Shaping a nanobody against the manganese transport regulator

The surface this nanobody covers on the manganese transport regulator of Bacillota is almost entirely helical, and it mixes hydrophobic side chains with amides and charges of both signs.

The target sequence is: MATEDFFTFSEYMKKEYDTLTASMEDYLEMIYRLSQQIGFTRIHELAKALNVQPPSATKMVQKLSELKFVNYEKYGIIILTDSGKTMGKYLLKRHNIIEGFFKVLGISDSVLEQTEKVEHTISNETVEYMEDFISFIQERPDIISDFDLFRKNRKNK

The starting nanobody, a 125-residue VHH, is: DVQLVESGGGLVQPGGSLRLSCAASGRTFSLYAMGWFRQAPGKAREFVVAINSEGETKDAVSLEGRFTISRDNAKNTVYLQINSLRPEDTAVYYCASDTSFLELLPFNERMYDYWGQGTLVTVSS

Predicted complex (target, then binder):
Amino acid sequence: MATEDFFTFSEYMKKEYDTLTASMEDYLEMIYRLSQQIGFTRIHELAKALNVQPPSATKMVQKLSELKFVNYEKYGIIILTDSGKTMGKYLLKRHNIIEGFFKVLGISDSVLEQTEKVEHTISNETVEYMEDFISFIQERPDIISDFDLFRKNRKNK
Amino acid sequence: DVQLVESGGGLVQPGGSLRLSCAASGRTFSLYAMGWFRQAPGKAREFVVAINSEGETKDAVSLEGRFTISRDNAKNTVYLQINSLRPEDTAVYYCASDTSFLELLPFNERMYDYWGQGTLVTVSS
Repeated sequence: MATEDFFTFSEYMKKEYDTLTASMEDYLEMIYRLSQQIGFTRIHELAKALNVQPPSATKMVQKLSELKFVNYEKYGIIILTDSGKTMGKYLLKRHNIIEGFFKVLGISDSVLEQTEKVEHTISNETVEYMEDFISFIQERPDIISDFDLFRKNRKNK
Repeated sequence: DVQLVESGGGLVQPGGSLRLSCAASGRTFSLYAMGWFRQAPGKAREFVVAINSEGETKDAVSLEGRFTISRDNAKNTVYLQINSLRPEDTAVYYCASDTSFLELLPFNERMYDYWGQGTLVTVSS
């Protein structure tokens, strides 16, 4: 019987995470976002969304293809592999959890900028705790109101 | 950027029903959590119902299940079905989207990034 490396989702994500740079993560997350409705995206759409030049996007997409996260097809078409979809979904979820944590705190300015600055460095375990905290708080609107009042009272002093 | 446009508001009789629609822009609509809020004259805006990307829903308990949300990802649209309308349901109804919580059902308005301009529902007495 063949032995395969069957990783739990958490173990799989840790292994793949250790091989990705922050820039690669940004690309893969964006490819996932852009691919949702029609199953693919294109170099020019990706470059526009990331505010980079098309040659830079092509070089990075080729690197992601070498890592087997995407298939780079004719005419600039980019299609996620199964592992690319799994990783892209995780990266988007991580981004959303961190952004949501800032929103729960009541931060409205620069939430996206702050999220993007920290998301590549926060561990899986920390993201899981952040998700649990958000879930806990959202089911307790009285705690949210009390926190808002607490903050308001501190600012008035 | 997501643009949201509500429609379907109007004057209805008590006990009647109404279906509101919210058309959303953007190719990532299927990833959004969507919600409905309302604001009666002189009151704070309040949560009505939400639906996540997986189709799970949560409604405000005080509304006694009279409000049902659904989504059609092919049309980039969410719906609010309002049944057994009462005069206190008179309000501007807002559609909102939250791109941060694909699996969560936020009911605090500060979690929602994008908002429509609202559609007025008036329930006559």

Numbering runs sequentially along each chain and follows no antibody scheme. The structures and binding outcomes are all predictions, with no measured affinities behind them. Each round makes one or more replacements in the baseline, the best design so far, and is compared with it. The first baseline is the starting nanobody, which has no reliably modelled position on the target.

Round 1 makes the replacement R110N in the binder's CDR3 loop, and predicted binding is weaker. A long, positively charged side chain gives way to a short neutral amide. Neither version docks convincingly, so no particular contact can be blamed.

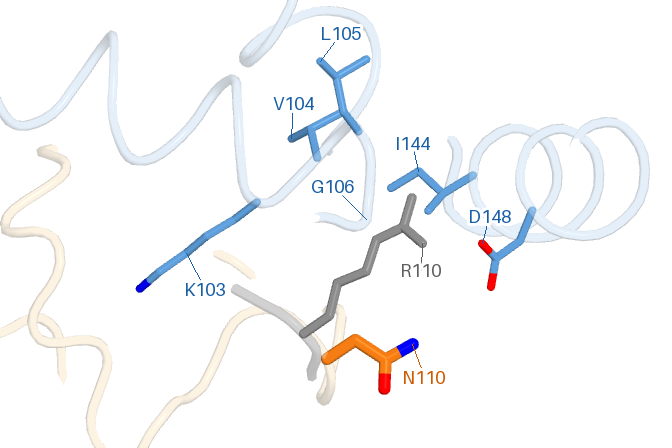
R110N near target Lys103, Val104 and Asp148, with the old side chain in gray, the new one in orange and target residues in blue. Dashes in these pictures mark polar contacts in a single prediction; the text follows the consensus of the predictions, so the two can differ.

In round 2, L31M+D98W+R110T has a negative predicted effect. It makes a conservative exchange in CDR1 and removes two charges from CDR3, one in favor of a bulky indole ring. The binding mode remains unresolved, and the three effects cannot be separated.

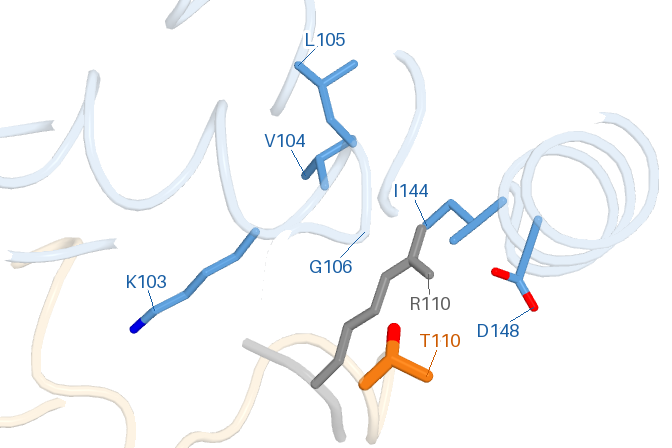
R110T near target Lys103, Val104 and Asp148.

Round 3 tries M111Q, which is predicted to weaken binding. Glutamine is about as long as methionine but much more polar. This CDR3 position may prefer a hydrophobic side chain, although there is no dependable structure to confirm that.

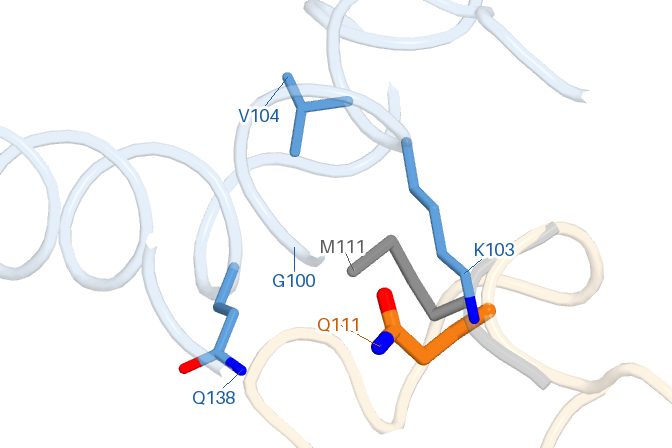
M111Q near target Gly100, Lys103, Val104 and Gln138.

With S100N+L104E+F107I in round 4, predicted binding is weaker. Within CDR3, a hydroxyl becomes an amide, a leucine becomes an acid and an aromatic ring becomes a branched chain. The complex is still too uncertain to explain the result, and the starting nanobody remains the baseline.

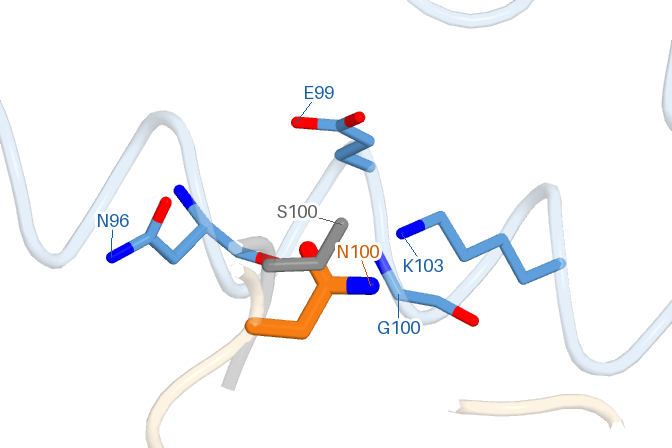
S100N near target Asn96, Glu99 and Lys103.

Round 5 introduces N108H, and the predicted effect is positive. The nanobody now takes up a well-defined position, with its His108 lying against target Ile144. A flat imidazole ring offers more surface to a hydrophobic partner than asparagine does, which may help settle the loop. Elsewhere in this model, binder Phe101 touches target Leu92, while binder Arg110 forms a salt bridge with target Asp148 and hydrogen bonds to the backbone of target Lys103 and Val104. N108H is carried into the baseline.

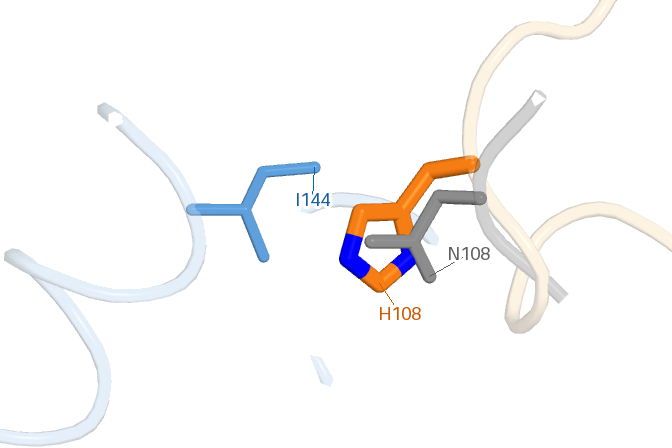
N108H beside target Ile144.

F101L+H108V+R110Y, in round 6, is predicted to weaken binding greatly. The defined binding mode disappears. The binder gives up the ring that met target Leu92, the ring that met target Ile144 and the arginine that paired with target Asp148. Each loss could contribute, and this combination cannot tell them apart.

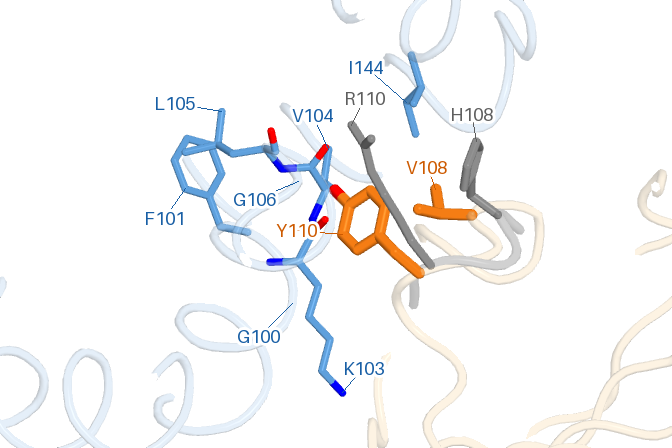
R110Y and H108V, with the variant laid onto the earlier design's pose, near target Lys103, Val104 and Ile144.

For round 7 the replacements are F101W+F107A+M111L, and predicted binding is stronger. Binder Phe101 reached only target Leu92, whereas the larger Trp101 also meets Arg33 and Gln36. Binder Leu111 keeps methionine's contact with target Val104 and adds Gly100, Ile134 and Gln138. Binder Ala107 gives up phenylalanine's packing against target Ile137 and Ile144, but stays against Gln138 and hydrogen bonds to it through the backbone.

The neighbors adjust too. Binder His108 gains target Gln138 and Pro141, and binder Glu103 pairs with target Lys89. A few contacts lapse, including the salt bridge from binder Asp98 to target Lys103. Removing one bulky ring may let the loop seat differently, but the gain belongs to the set as a whole, and all three replacements enter the baseline.

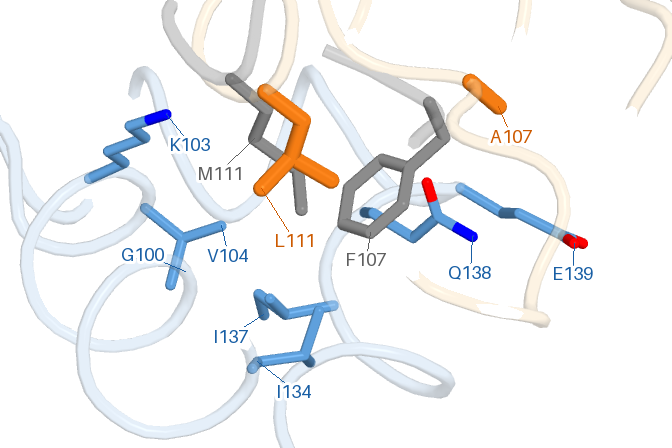
M111L and F107A near target Gly100, Val104, Ile134, Ile137 and Gln138.

Round 8 tests A107N+R110Y+D113Y, with a strongly negative predicted effect. The nanobody can no longer be placed reliably. In the baseline, binder Arg110 pairs with target Asp148 and binder Asp113 with target Lys103, and neutral tyrosines can form neither salt bridge. That loss of charge pairing is a plausible cause, though the change at binder position 107, next to target Gln138, may also matter.

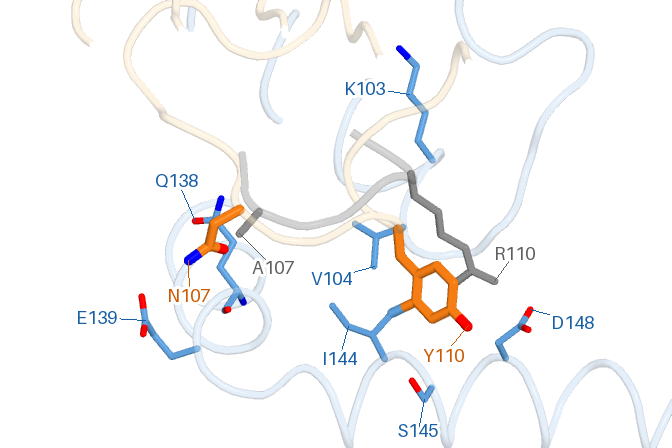
R110Y and A107N near target Lys103, Val104, Gln138 and Asp148.

Round 9 makes R110I alone, and it is predicted to weaken binding. Isoleucine still rests against target Lys103 and Val104, as the arginine stem did. It loses the contact with target Gly106, the hydrogen bond to the Val104 backbone and the salt bridge with Asp148. Hydrophobic contact alone therefore seems insufficient here. A need for arginine's long reach and charged tip would also fit the earlier asparagine, threonine and tyrosine variants.

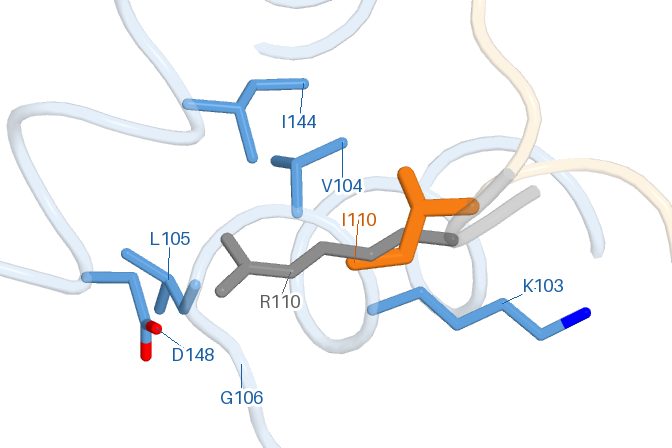
R110I near target Lys103, Val104, Gly106 and Asp148.

In round 10, T99I+S100G+L105I makes predicted binding much stronger. Binder Thr99 had no consistent partner, while Ser100 lay against target Asn96 and made a backbone hydrogen bond to it. Now Ile99 makes that bond, and Gly100 only grazes target Leu92 and Asn96. Binder Ile105 keeps the backbone bond to target Gln138 that leucine made.

Further away, binder Leu31 in CDR1 gains target Arg33 and Leu92, and Trp101 now lies against target Asn96 and Ile134. Binder Asp98 recovers its salt bridge with target Lys103, while binder Glu103 loses the one with target Lys89. The new side chains add little direct contact, so the benefit probably comes from loop shape, perhaps through glycine's greater backbone freedom. No replacement is isolated, and all three join the baseline.

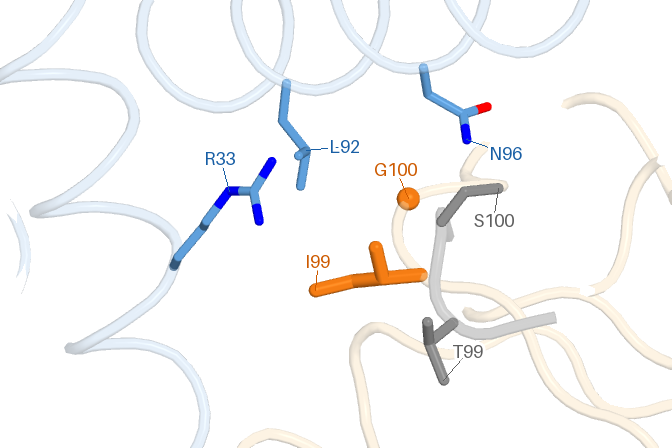
S100G and T99I near target Arg33, Leu92 and Asn96.

The predicted effect of Y32L+D98G+L102I, in round 11, is negative. Binder position 32 has no lasting target contact before or after. Binder Ile102 keeps leucine's contact with target Lys89 and adds Leu92, but Gly98 cannot maintain the salt bridge with target Lys103. The backbone bond to target Asn96 shifts from binder Ile99 back to position 100, and binder Leu31 and Leu104 lose target Leu92 and Ser135, respectively. The missing charge and the reseated loop may both contribute.

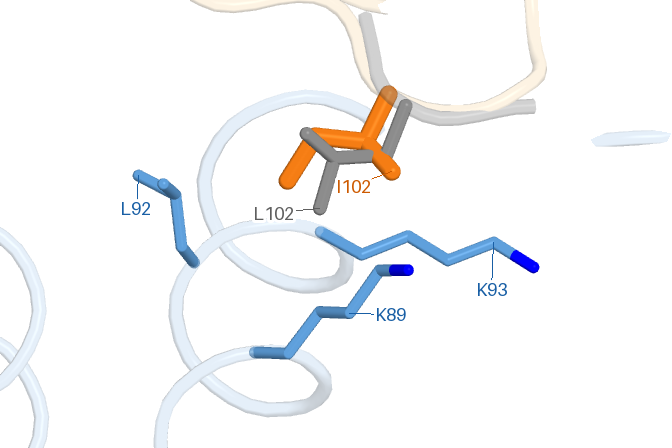
L102I near target Lys89, Leu92 and Lys93.

Round 12 takes L102I by itself, and predicted binding is essentially unchanged. Either isomer lies against target Lys89, whose hydrocarbon stem can accommodate a nonpolar neighbor. This suggests that the previous setback came from Y32L, D98G or the combination. The baseline keeps Leu102.

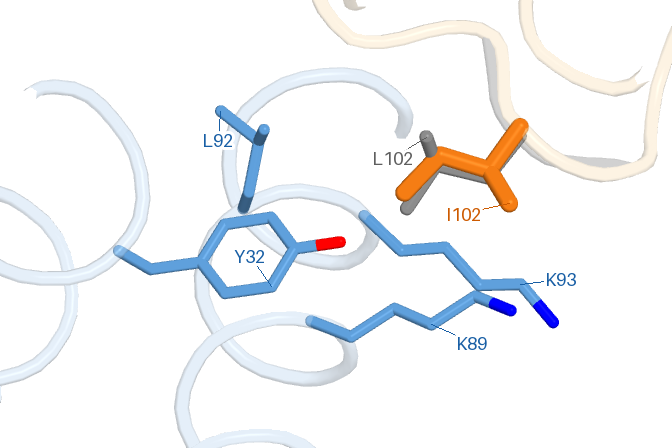
L102I near target Tyr32, Lys89, Leu92 and Lys93.

With K58L+I105L+P106L in round 13, predicted binding is far weaker. Binder Lys58 in CDR2 formed a salt bridge with target Glu139, which leucine hardly reaches. Position 105 keeps its backbone bond to target Gln138, and position 106 only brushes that residue in either form, although losing proline may loosen the loop. Binder Arg110 gains some packing, while binder Leu31 loses target Arg33 and binder Leu104 loses target Ser135. The broken charge pair is the most visible explanation, but it is not tested alone.

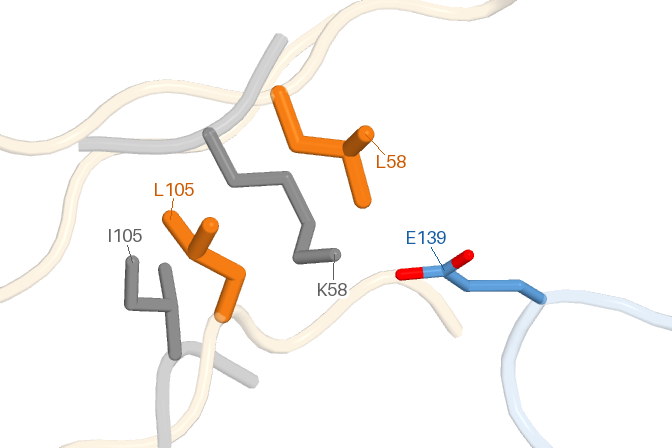
I105L and K58L, with target Glu139 drawn.

Round 14 applies L31E+W101P+L111E, and the predicted effect is sharply negative. No trustworthy complex remains. Binder Leu31 had covered target Arg33, Gln36 and Leu92, Trp101 had covered Asn96 and Ile134, and Leu111 had covered Gly100, Val104 and Gln138. Glutamate places a charge against these partly nonpolar patches, at a likely cost in lost hydration. Proline removes the broad indole surface and constrains the backbone as well.

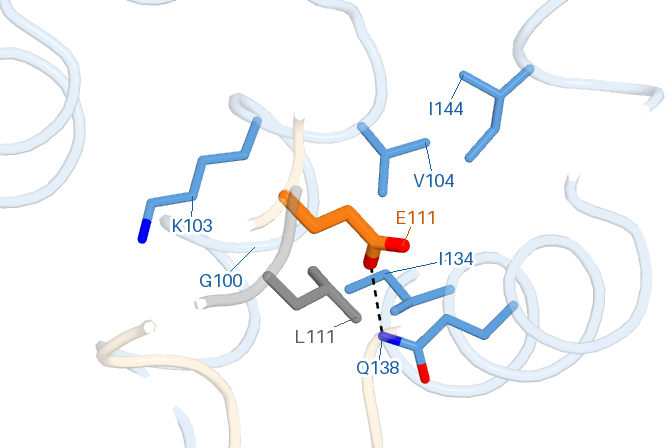
L111E near target Gly100, Val104, Ile134 and Gln138.

G55D+E56S+L102I, in round 15, leaves predicted binding about where it was. Binder positions 55 and 56 in CDR2 have no persistent target partner in either version, so moving a negative charge between them seems to matter little. Binder Ile102 again preserves the contact with target Lys89. The baseline stays as it is.

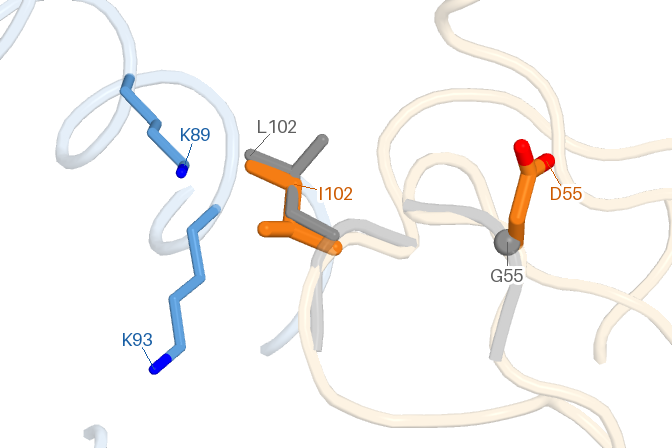
L102I and G55D, with target Lys89 and Lys93 drawn.

In round 16, L31I+E103L+L111S is predicted to weaken binding severely. The model loses its defined binding mode. Replacing binder Glu103 removes an unfavorable approach to target Glu131, but also a salt bridge with target Lys93. Binder Ile31 branches differently from the leucine that fitted target Arg33, Gln36 and Leu92. Binder Ser111 is small and polar, a poor match for target Val104. That reading agrees with the glutamine and glutamate variants at 111, although the other replacements may share the cost.

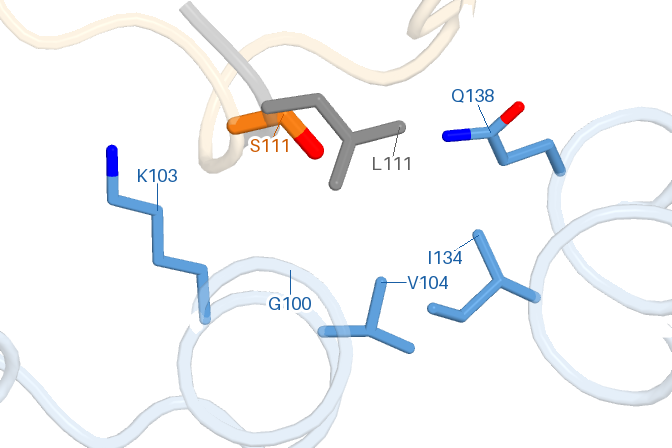
L111S near target Gly100, Val104, Ile134 and Gln138.

The best design overall is the baseline from round 10, which carries T99I+S100G+F101W+L105I+F107A+N108H+M111L. Its predicted binding is much stronger than that of the starting nanobody, and its interface is modelled with confidence.

Its sequence is: DVQLVESGGGLVQPGGSLRLSCAASGRTFSLYAMGWFRQAPGKAREFVVAINSEGETKDAVSLEGRFTISRDNAKNTVYLQINSLRPEDTAVYYCASDIGWLELIPAHERLYDYWGQGTLVTVSS

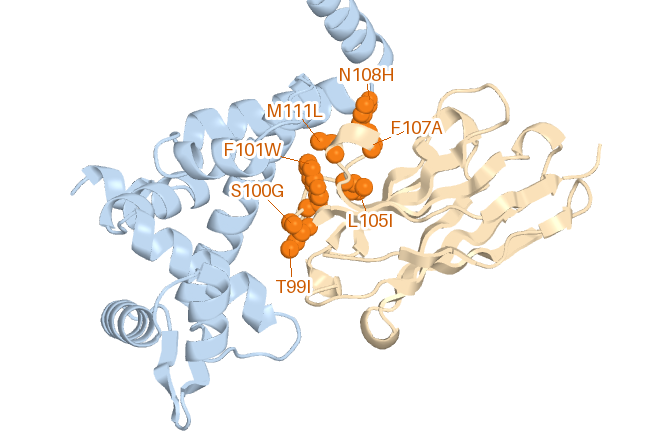
The whole final complex, with the target in pale blue, the binder in pale orange and the side chains that differ from the start as orange spheres.

Against this target, the predictions favor a CDR3 that lays nonpolar side chains on the helices and pairs with the surrounding charges. Single replacements support histidine at binder position 108, against target Gln138, Pro141 and Ile144, and arginine at 110, reaching target Asp148 and the Val104 backbone. Position 111 appears to need a hydrophobic side chain such as leucine over target Gly100 and Val104.

With less certainty, the models favor tryptophan at binder position 101 against target Asn96 and Ile134, leucine at 31 against Arg33 and Leu92, and leucine at 104 against Ile134 and Ser135. Small residues at binder positions 100 and 107 accompany a loop whose backbone bonds to target Asn96 and Gln138, while the backbone of binder Thr28 and Phe29 holds target Gln37. The binder's acidic Glu54 and Glu103 face target Lys89 and Lys93, its Asp98 and Asp113 face target Lys103, and its Lys58 faces target Glu139. Binder positions 55 and 56 appear tolerant, and 102 accepts leucine or isoleucine. The changes to avoid, on these predictions, are replacing Arg110, making position 111 polar, and stripping away the aromatic rings at 101 and 108 or the paired charges.